The target is the DUF4625 domain-containing protein from Formosa, or possibly one domain of it.

Target sequence: MKKLLLLFIATLTLTSCDTDDDYSGYTYEYLTTENATVPEDMEVGESYKIYITYIQPTSCYTFDSLYYYKTTEVLEDEEGEELPFTTEVRTIAVVNRIIESSETECEDLNEETEISFTFIPEEAGPYLFKFWAGTDENGEDVFLEFERDIVNVL

Starting minibinder sequence: QLKRKVISEKPVPFVSKSALNKNPDDPKNVAVSLKEPGLGPDSGLSFRERMEIMLRIYQEILEERQQQ

In silico complex, binder last:
Amino acid sequence: MKKLLLLFIATLTLTSCDTDDDYSGYTYEYLTTENATVPEDMEVGESYKIYITYIQPTSCYTFDSLYYYKTTEVLEDEEGEELPFTTEVRTIAVVNRIIESSETECEDLNEETEISFTFIPEEAGPYLFKFWAGTDENGEDVFLEFERDIVNVL
Amino acid sequence: QLKRKVISEKPVPFVSKSALNKNPDDPKNVAVSLKEPGLGPDSGLSFRERMEIMLRIYQEILEERQQQ
């Protein structure tokens, strides 16, 4: 029965090691946004869903996160004078993780995938939602842009 | 066309799948928050180039957390 106890200990250690995140061989990649849905007529303090569609290229891609960049921005006229209004800008990109294992076969999918996030605005005023949609023929960044005026009803 | 100028920015968050329901606009719900040198004109980098730098830092942080 001493051999059974040693097997039990070895099994426990193997089980503990197997519960770790042993896919440290991921790479991470931005994917272009194909479409987004931003609600109209939003109000401060109300909860909304914003939807993002992207193409999953292969079965080895899994949604990881959103790049979510908050800025406050102002427009300048052609003379460099700041207009008296600020805009809350949200610049967003989809991040996937990709399995980097030589033993994993990646099936071509090219499948439309949708994710959503909760958005609860805390300030009224002009908002601009920008979803990164790749680059154009000149290498310039392309965005899907949605202008919204969020109101404080109460 | 009018030119847009950044006057304030927050640390760039990567919002994980588990945080999508928690209003990513609230900085308290950010899974990974990174400071980046500003996005001003003197950076010389495109938005995509800045995103790529941030993604590499993000990957390193995630790998470090997996080792803990």

All structures and outcomes described here are model predictions, and none has been measured by experiment.

The first mutant carries Leu39Asn, in a binder loop where the leucine has no steady contact with the target. After this edit, the predicted affinity is about the same. Asn39 forms a hydrogen bond to target Tyr69, but binder Phe47, Arg48 and Met51 each give up a contact, which may cancel the gain. The starting design remains the reference, the best design so far and the one to which edits are applied.

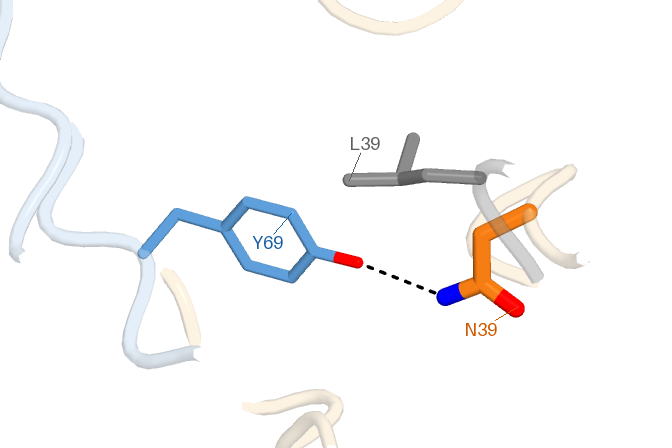
Leu39Asn beside target Tyr69, with the old side chain in gray, the new one in orange and the target residue in blue. Only one of the repeated predictions is pictured each time, with dashes for its possible hydrogen bonds; the text counts only contacts that most of the models share.

The next mutant is Glu9Ile + Pro13Gly + Asn23Lys + Asp25Gln. In the reference, Glu9 hydrogen-bonds to target Tyr69, Pro13 lies against target Tyr68, and Asn23 bonds to the backbone of target Ile120. Asp25 forms salt bridges with target Lys70 and Arg90. Computationally, this binder compares very unfavorably with the reference, and it is set aside. It has no reliable pose, so its contacts cannot be read. Removing the charge of Asp25 is a plausible cause, but any of the edits could contribute.

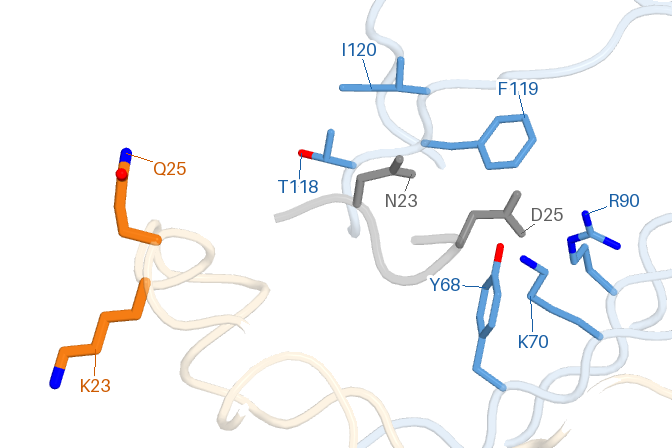
Asp25Gln and Asn23Lys laid onto the reference pose, near target Tyr68, Lys70, Arg90 and Ile120.

The binder is next altered by Val6Lys + Asn23Leu + Phe47Tyr + Glu52Leu. Val6 rests on target Thr71 and Glu73, Asn23 on target Ile120, and Phe47 among target Tyr67, Thr91, Trp132 and Phe143, while Glu52 only grazes target Tyr30. The modelled grip is greatly loosened, and the reference stands. Again the binder cannot be placed with confidence. An added hydroxyl may be unwelcome in the largely aromatic surroundings of position 47, although this mutant cannot single it out.

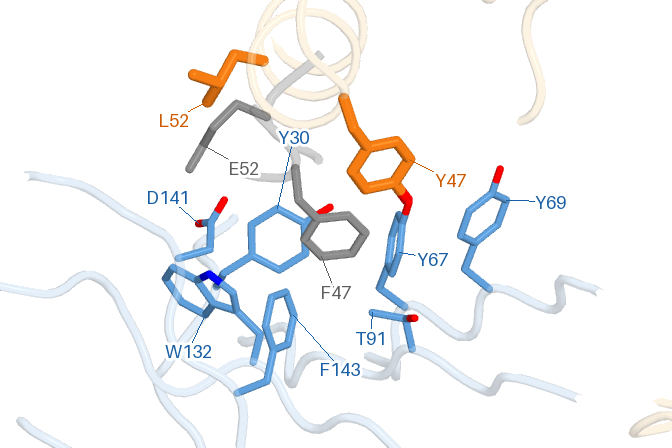
Phe47Tyr and Glu52Leu laid onto the reference pose, with target Tyr30, Tyr67, Trp132 and Phe143.

Asp26Glu lengthens an acidic loop residue that has no lasting contact with the target. The binder is predicted to hold on about as tightly as the reference, which is retained. Glu26 comes close to the like charge of target Glu122, and binder Met51 loses touch with target Ala93. Neither change appears to cost much.

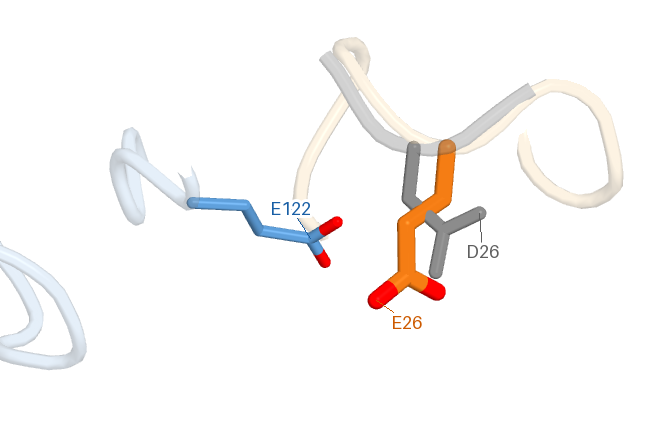
Asp26Glu near target Glu122.

In Lys10Ser + Pro41Ala, the first edit replaces a strand residue that pairs with the backbone of target Lys70 and lies against that residue. The second replaces a loop proline with no steady target contact. Computed affinity increases, and this mutant becomes the reference. Ser10 keeps the backbone bond and Ala41 brushes target Tyr69. Binder Arg50 gains a hydrogen bond to that tyrosine, while Phe47 loses its backbone bond to target Asp141. Removing a positive charge beside Lys70 may help, as may a more pliable loop, but the two effects are not separated.

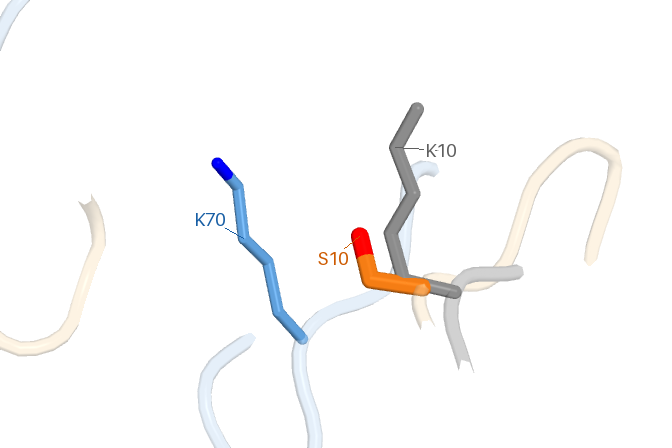
Lys10Ser beside target Lys70.

Pro13Ser falls in the binder's second strand, where the proline makes a backbone hydrogen bond with target Tyr68 and also leans on it. With this edit, recognition of the target is expected to improve, and the mutant takes over as the reference. Ser13 keeps the bond without the packing, and binder Arg56 now reaches the backbone of target Tyr28. Proline restricts the backbone and lacks an amide hydrogen, so serine probably allows a more comfortable strand.

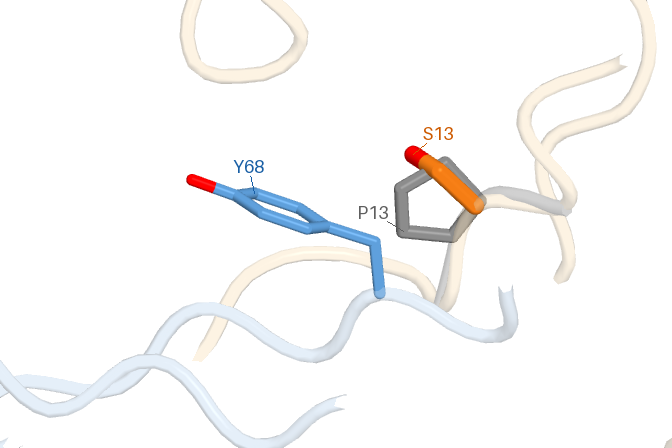
Pro13Ser beside target Tyr68.

Asn21Asp + Lys22Leu + Pro24Ala + Val32Ile comes next. Asn21 and Lys22 only skim target Thr118, Pro24 sits against target Tyr68 and Phe117, and Val32, in the binder's third strand, has no steady target contact. After these edits, the predicted affinity is higher, and all four pass into the reference. Asp21 forms a salt bridge with target Lys49. Ala24 keeps the aromatic contacts and adds a backbone hydrogen bond with Thr118, plausibly through the amide hydrogen that proline lacks. Binder Leu20 also gains a bond to Thr118, and Asp25 engages target Lys70 and Phe119. Leu22 and Ile32 add no contacts. The loop seems better seated, though the credit belongs to the group.

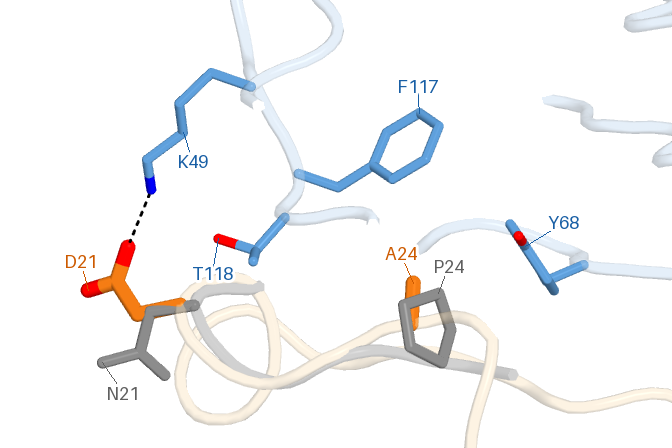
Pro24Ala and Asn21Asp with target Lys49, Tyr68, Phe117 and Thr118.

Ser46Asn + Glu63Asp changes two peripheral residues: loop Ser46 lightly touches target Asp141, and helix Glu63 lightly touches target Tyr26. Computationally, this binder compares unfavorably with the reference and is dropped. Neither new residue holds a steady contact, and binder Phe47 loses its backbone bond to Asp141, which is present again in the reference. That bond has been lost before without harm, so the contacts explain little. The helix itself may suffer, since aspartate favors helices less than glutamate does.

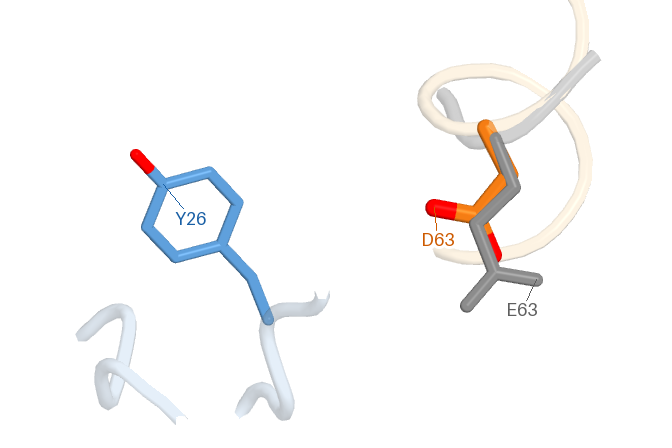
Glu63Asp near target Tyr26.

The binder is then altered by Arg50Phe, at a helix position where the arginine both lies against target Tyr69 and hydrogen-bonds to it. Its modelled grip is loosened, so Arg50 stays. Phe50 still meets the tyrosine but cannot supply the hydrogen bond. New contacts from binder Ser8 to target Thr72 and from Asp25 to target Tyr68 do not compensate. The position appears to need a polar tip as well as bulk.

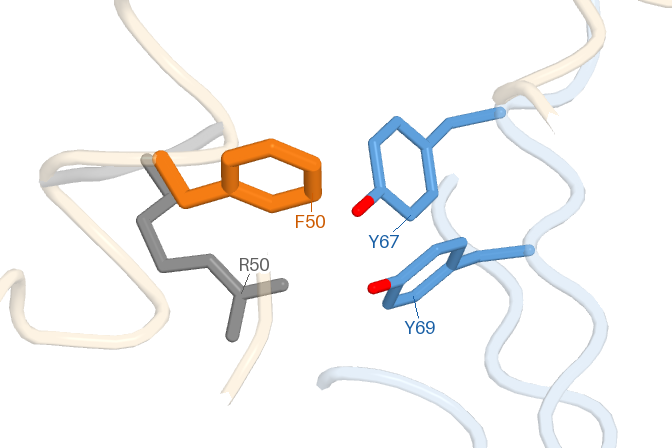
Arg50Phe with target Tyr67 and Tyr69.

Asn23Val replaces the loop residue that touches target Ile120 and hydrogen-bonds to its backbone. The binder is predicted to hold on more loosely than the reference, and the edit is not kept. Val23 turns to target Tyr68 and Phe117, and the contacts around it are reshuffled. Binder Ala24 moves from Tyr68 to Ile120, Val15 loses Tyr68, and Leu20 loses a bond to target Thr118. The asparagine probably keeps this loop in register, a role that added hydrophobic contact does not fill.

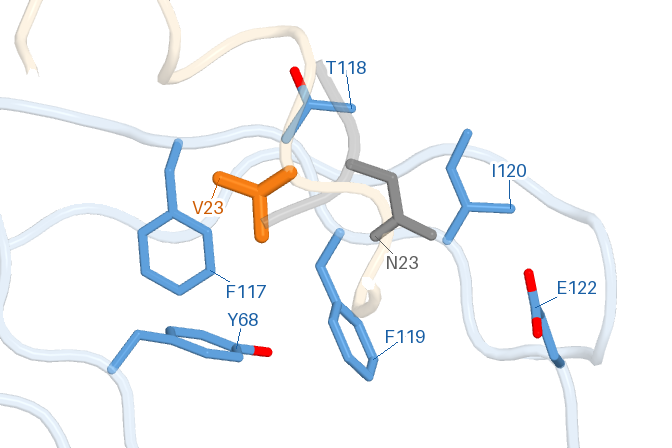
Asn23Val with target Tyr68, Phe117, Thr118 and Ile120.

In Ser13Gly + Leu22Glu, the serine being replaced pairs with the backbone of target Tyr68, and the leucine grazes target Thr118. Computed affinity decreases, leaving the reference in place. Gly13 and Glu22 make the same contacts as their predecessors, so these offer no explanation. Glycine may make the strand too flexible, or an extra negative charge may be unwelcome near an acidic target.

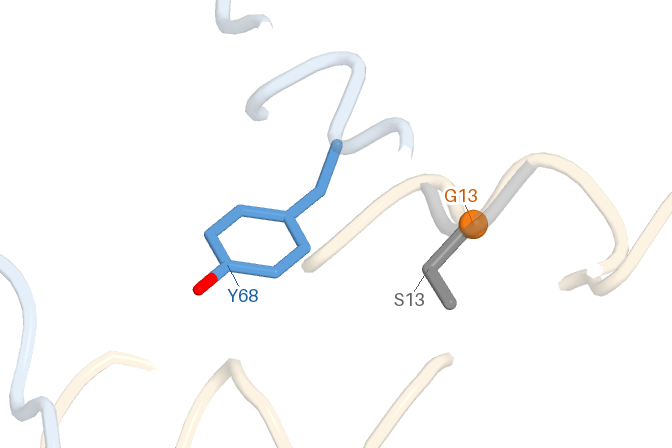
Ser13Gly beside target Tyr68.

Ser13Pro + Leu22Lys + Ala24Pro + Gly40Leu restores three starting residues and enlarges a loop glycine that has no steady target contact. Ser13 and Ala24 make backbone bonds with target Tyr68 and Thr118, respectively, and Leu22 skims Thr118. Recognition is expected to deteriorate sharply, and the mutant is discarded. Pro13 keeps its bond, but Pro24 does not, and neither Lys22 nor Leu40 holds a contact. Binder Leu20 also loses a bond to Thr118, Asp25 its salt bridge with target Lys70, and Phe47 its bond to target Asp141. Proline at position 24 may unseat the loop, although the other edits could share the blame.

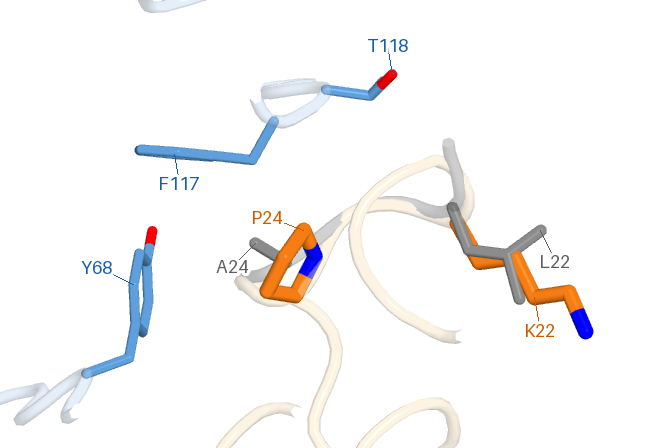
Ala24Pro and Leu22Lys with target Tyr68, Phe117 and Thr118.

Lys3Arg + Ala41Trp changes a first-strand residue paired with the backbone of target Glu76 and a loop residue that brushes target Tyr69. After these edits, the predicted affinity is lower, and neither is adopted. Arg3 adds a salt bridge with Glu76, but Trp41 makes no more contact than alanine does, and binder Arg50 loses its hydrogen bond to Tyr69. The large indole may disturb that bond, outweighing any benefit from the new charge pair.

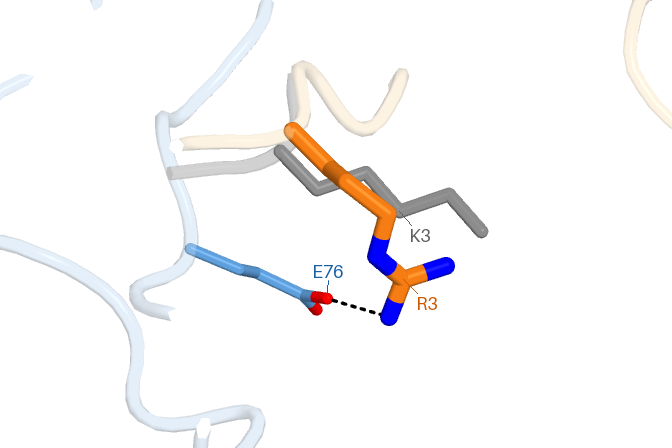
Lys3Arg beside target Glu76.

Ser13Pro is now made alone, at the position paired with the backbone of target Tyr68. Computationally, the binder compares unfavorably with the reference, which keeps its serine. Pro13 retains the bond and adds packing against Tyr68, and binder Ser8, Ser10 and Asp25 gain contacts too. The result agrees with the earlier gain from Pro13Ser, and suggests that backbone geometry matters more here than extra contact. The drop is smaller than when this edit came with three others, so those probably added to the loss.

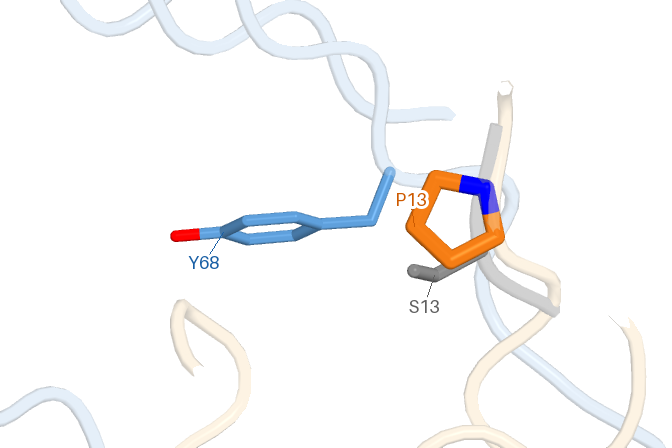
Ser13Pro beside target Tyr68.

The binder is altered by Val6Leu + Ser16Asn. Both positions lie in strands, with Val6 against target Thr71 and Glu73, and Ser16 just reaching target Asp64 and Ser65. The modelled grip is loosened, and the reference is unchanged. Leu6 keeps only the Thr71 contact, while Asn16 behaves much like serine. Binder Lys5, Ile7 and Ser8 pick up contacts, and Phe47 loses its bond to target Asp141. Valine's branching close to the backbone suits a strand, which may account for the difference.

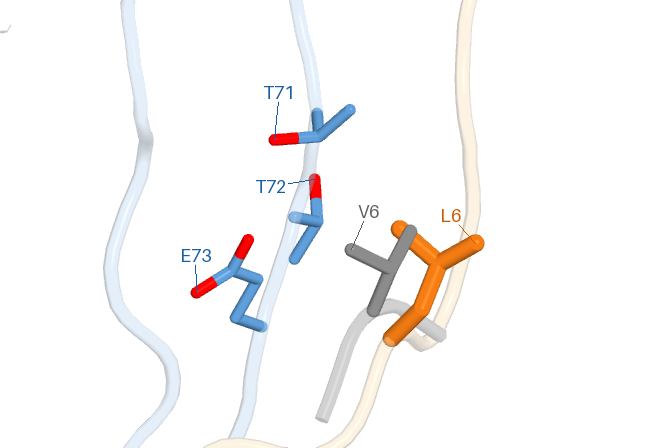
Val6Leu with target Thr71, Thr72 and Glu73.

Asp21Tyr + Arg50Met replaces the salt-bridge partner of target Lys49 and the hydrogen-bond partner of target Tyr69. The binder is predicted to hold on more loosely than the reference, and both edits are rejected. Tyr21 makes a backbone bond to target Thr118 in place of the salt bridge, and Met50 touches Tyr69 without bonding to it. The loss of these polar interactions is the likely cause, consistent with Arg50Phe, though their shares are unknown.

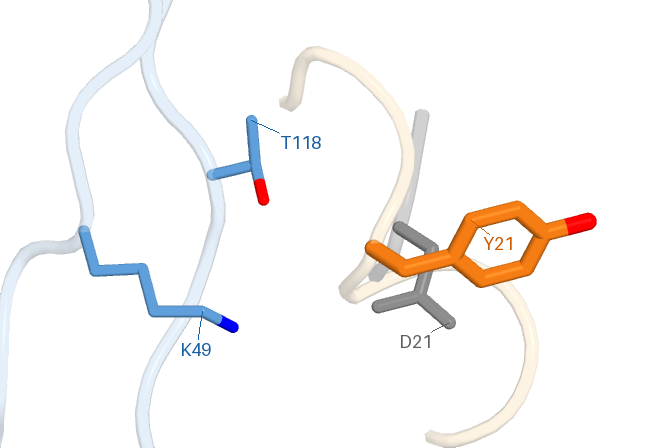
Asp21Tyr with target Lys49 and Thr118.

In Ser16Lys + Leu20Val, the serine being replaced grazes target Asp64 and Ser65, while the leucine nestles among target Phe63, Leu66, Ile115 and Phe117. Computed affinity decreases, and the reference is kept. Lys16 forms no salt bridge despite the nearby aspartate. Val20 reaches only Phe117 of those hydrophobic partners and keeps less of the bonding to target Thr118. Valine is probably too short for this site, although the edits are not tested apart.

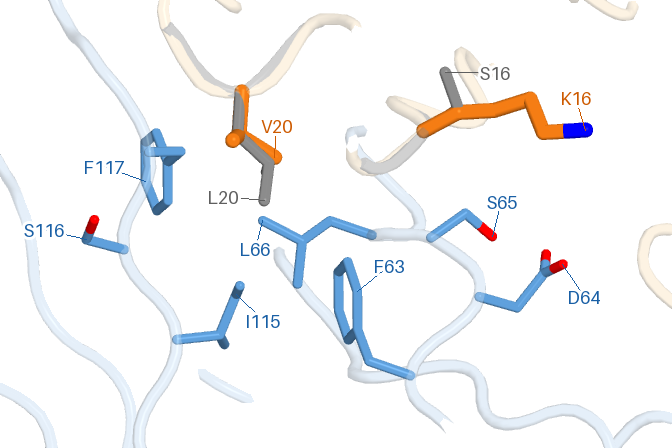
Leu20Val and Ser16Lys with target Phe63, Asp64, Ser65, Leu66, Ile115 and Phe117.

The best design overall carries Lys10Ser + Pro13Ser + Asn21Asp + Lys22Leu + Pro24Ala + Val32Ile + Pro41Ala. It is predicted to bind far better than the starting design, and its interface is modelled with confidence.

Final sequence: QLKRKVISESPVSFVSKSALDLNADDPKNVAISLKEPGLGADSGLSFRERMEIMLRIYQEILEERQQQ

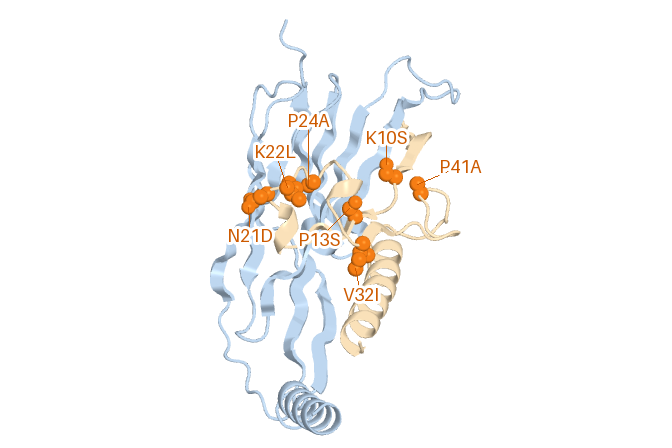
The whole final complex, with the target in pale blue, the binder in pale orange and the side chains that differ from the start as orange spheres.

The predictions favor a binder that pairs its backbone with the target strand running from Leu66 to Glu76, using binder positions 3 to 15. Along this stretch they favor serine over proline at 13, and they lean toward valine at 6 and serine at 10, on evidence from combined edits. Binder Arg4 and Lys5, never varied, supply positive charges for target Glu73, Glu76 and Glu82.

In the following binder loop, the favored arrangement has a full-length leucine at 20 for the hydrophobic patch around target Phe117, and alanine at 24, with its backbone free to bond to target Thr118. Asparagine at 23 bonds to the backbone of target Ile120. Aspartates at 21 and 25 face target Lys49, Lys70 and Arg90. Within this loop, only position 23 is tested alone among these contacts.

On the binder helix, Phe47, Met51 and Leu55 cover a largely aromatic target surface that includes Tyr28, Tyr30, Tyr67, Trp132 and Phe143, and arginine at 50 is favored for its hydrogen bond to target Tyr69. The predictions argue against proline at 13 and probably at 24, against trading the polar side chains at 23 and 50 for hydrophobic ones, and, more tentatively, against shortening residue 20 or adding bulk at 41.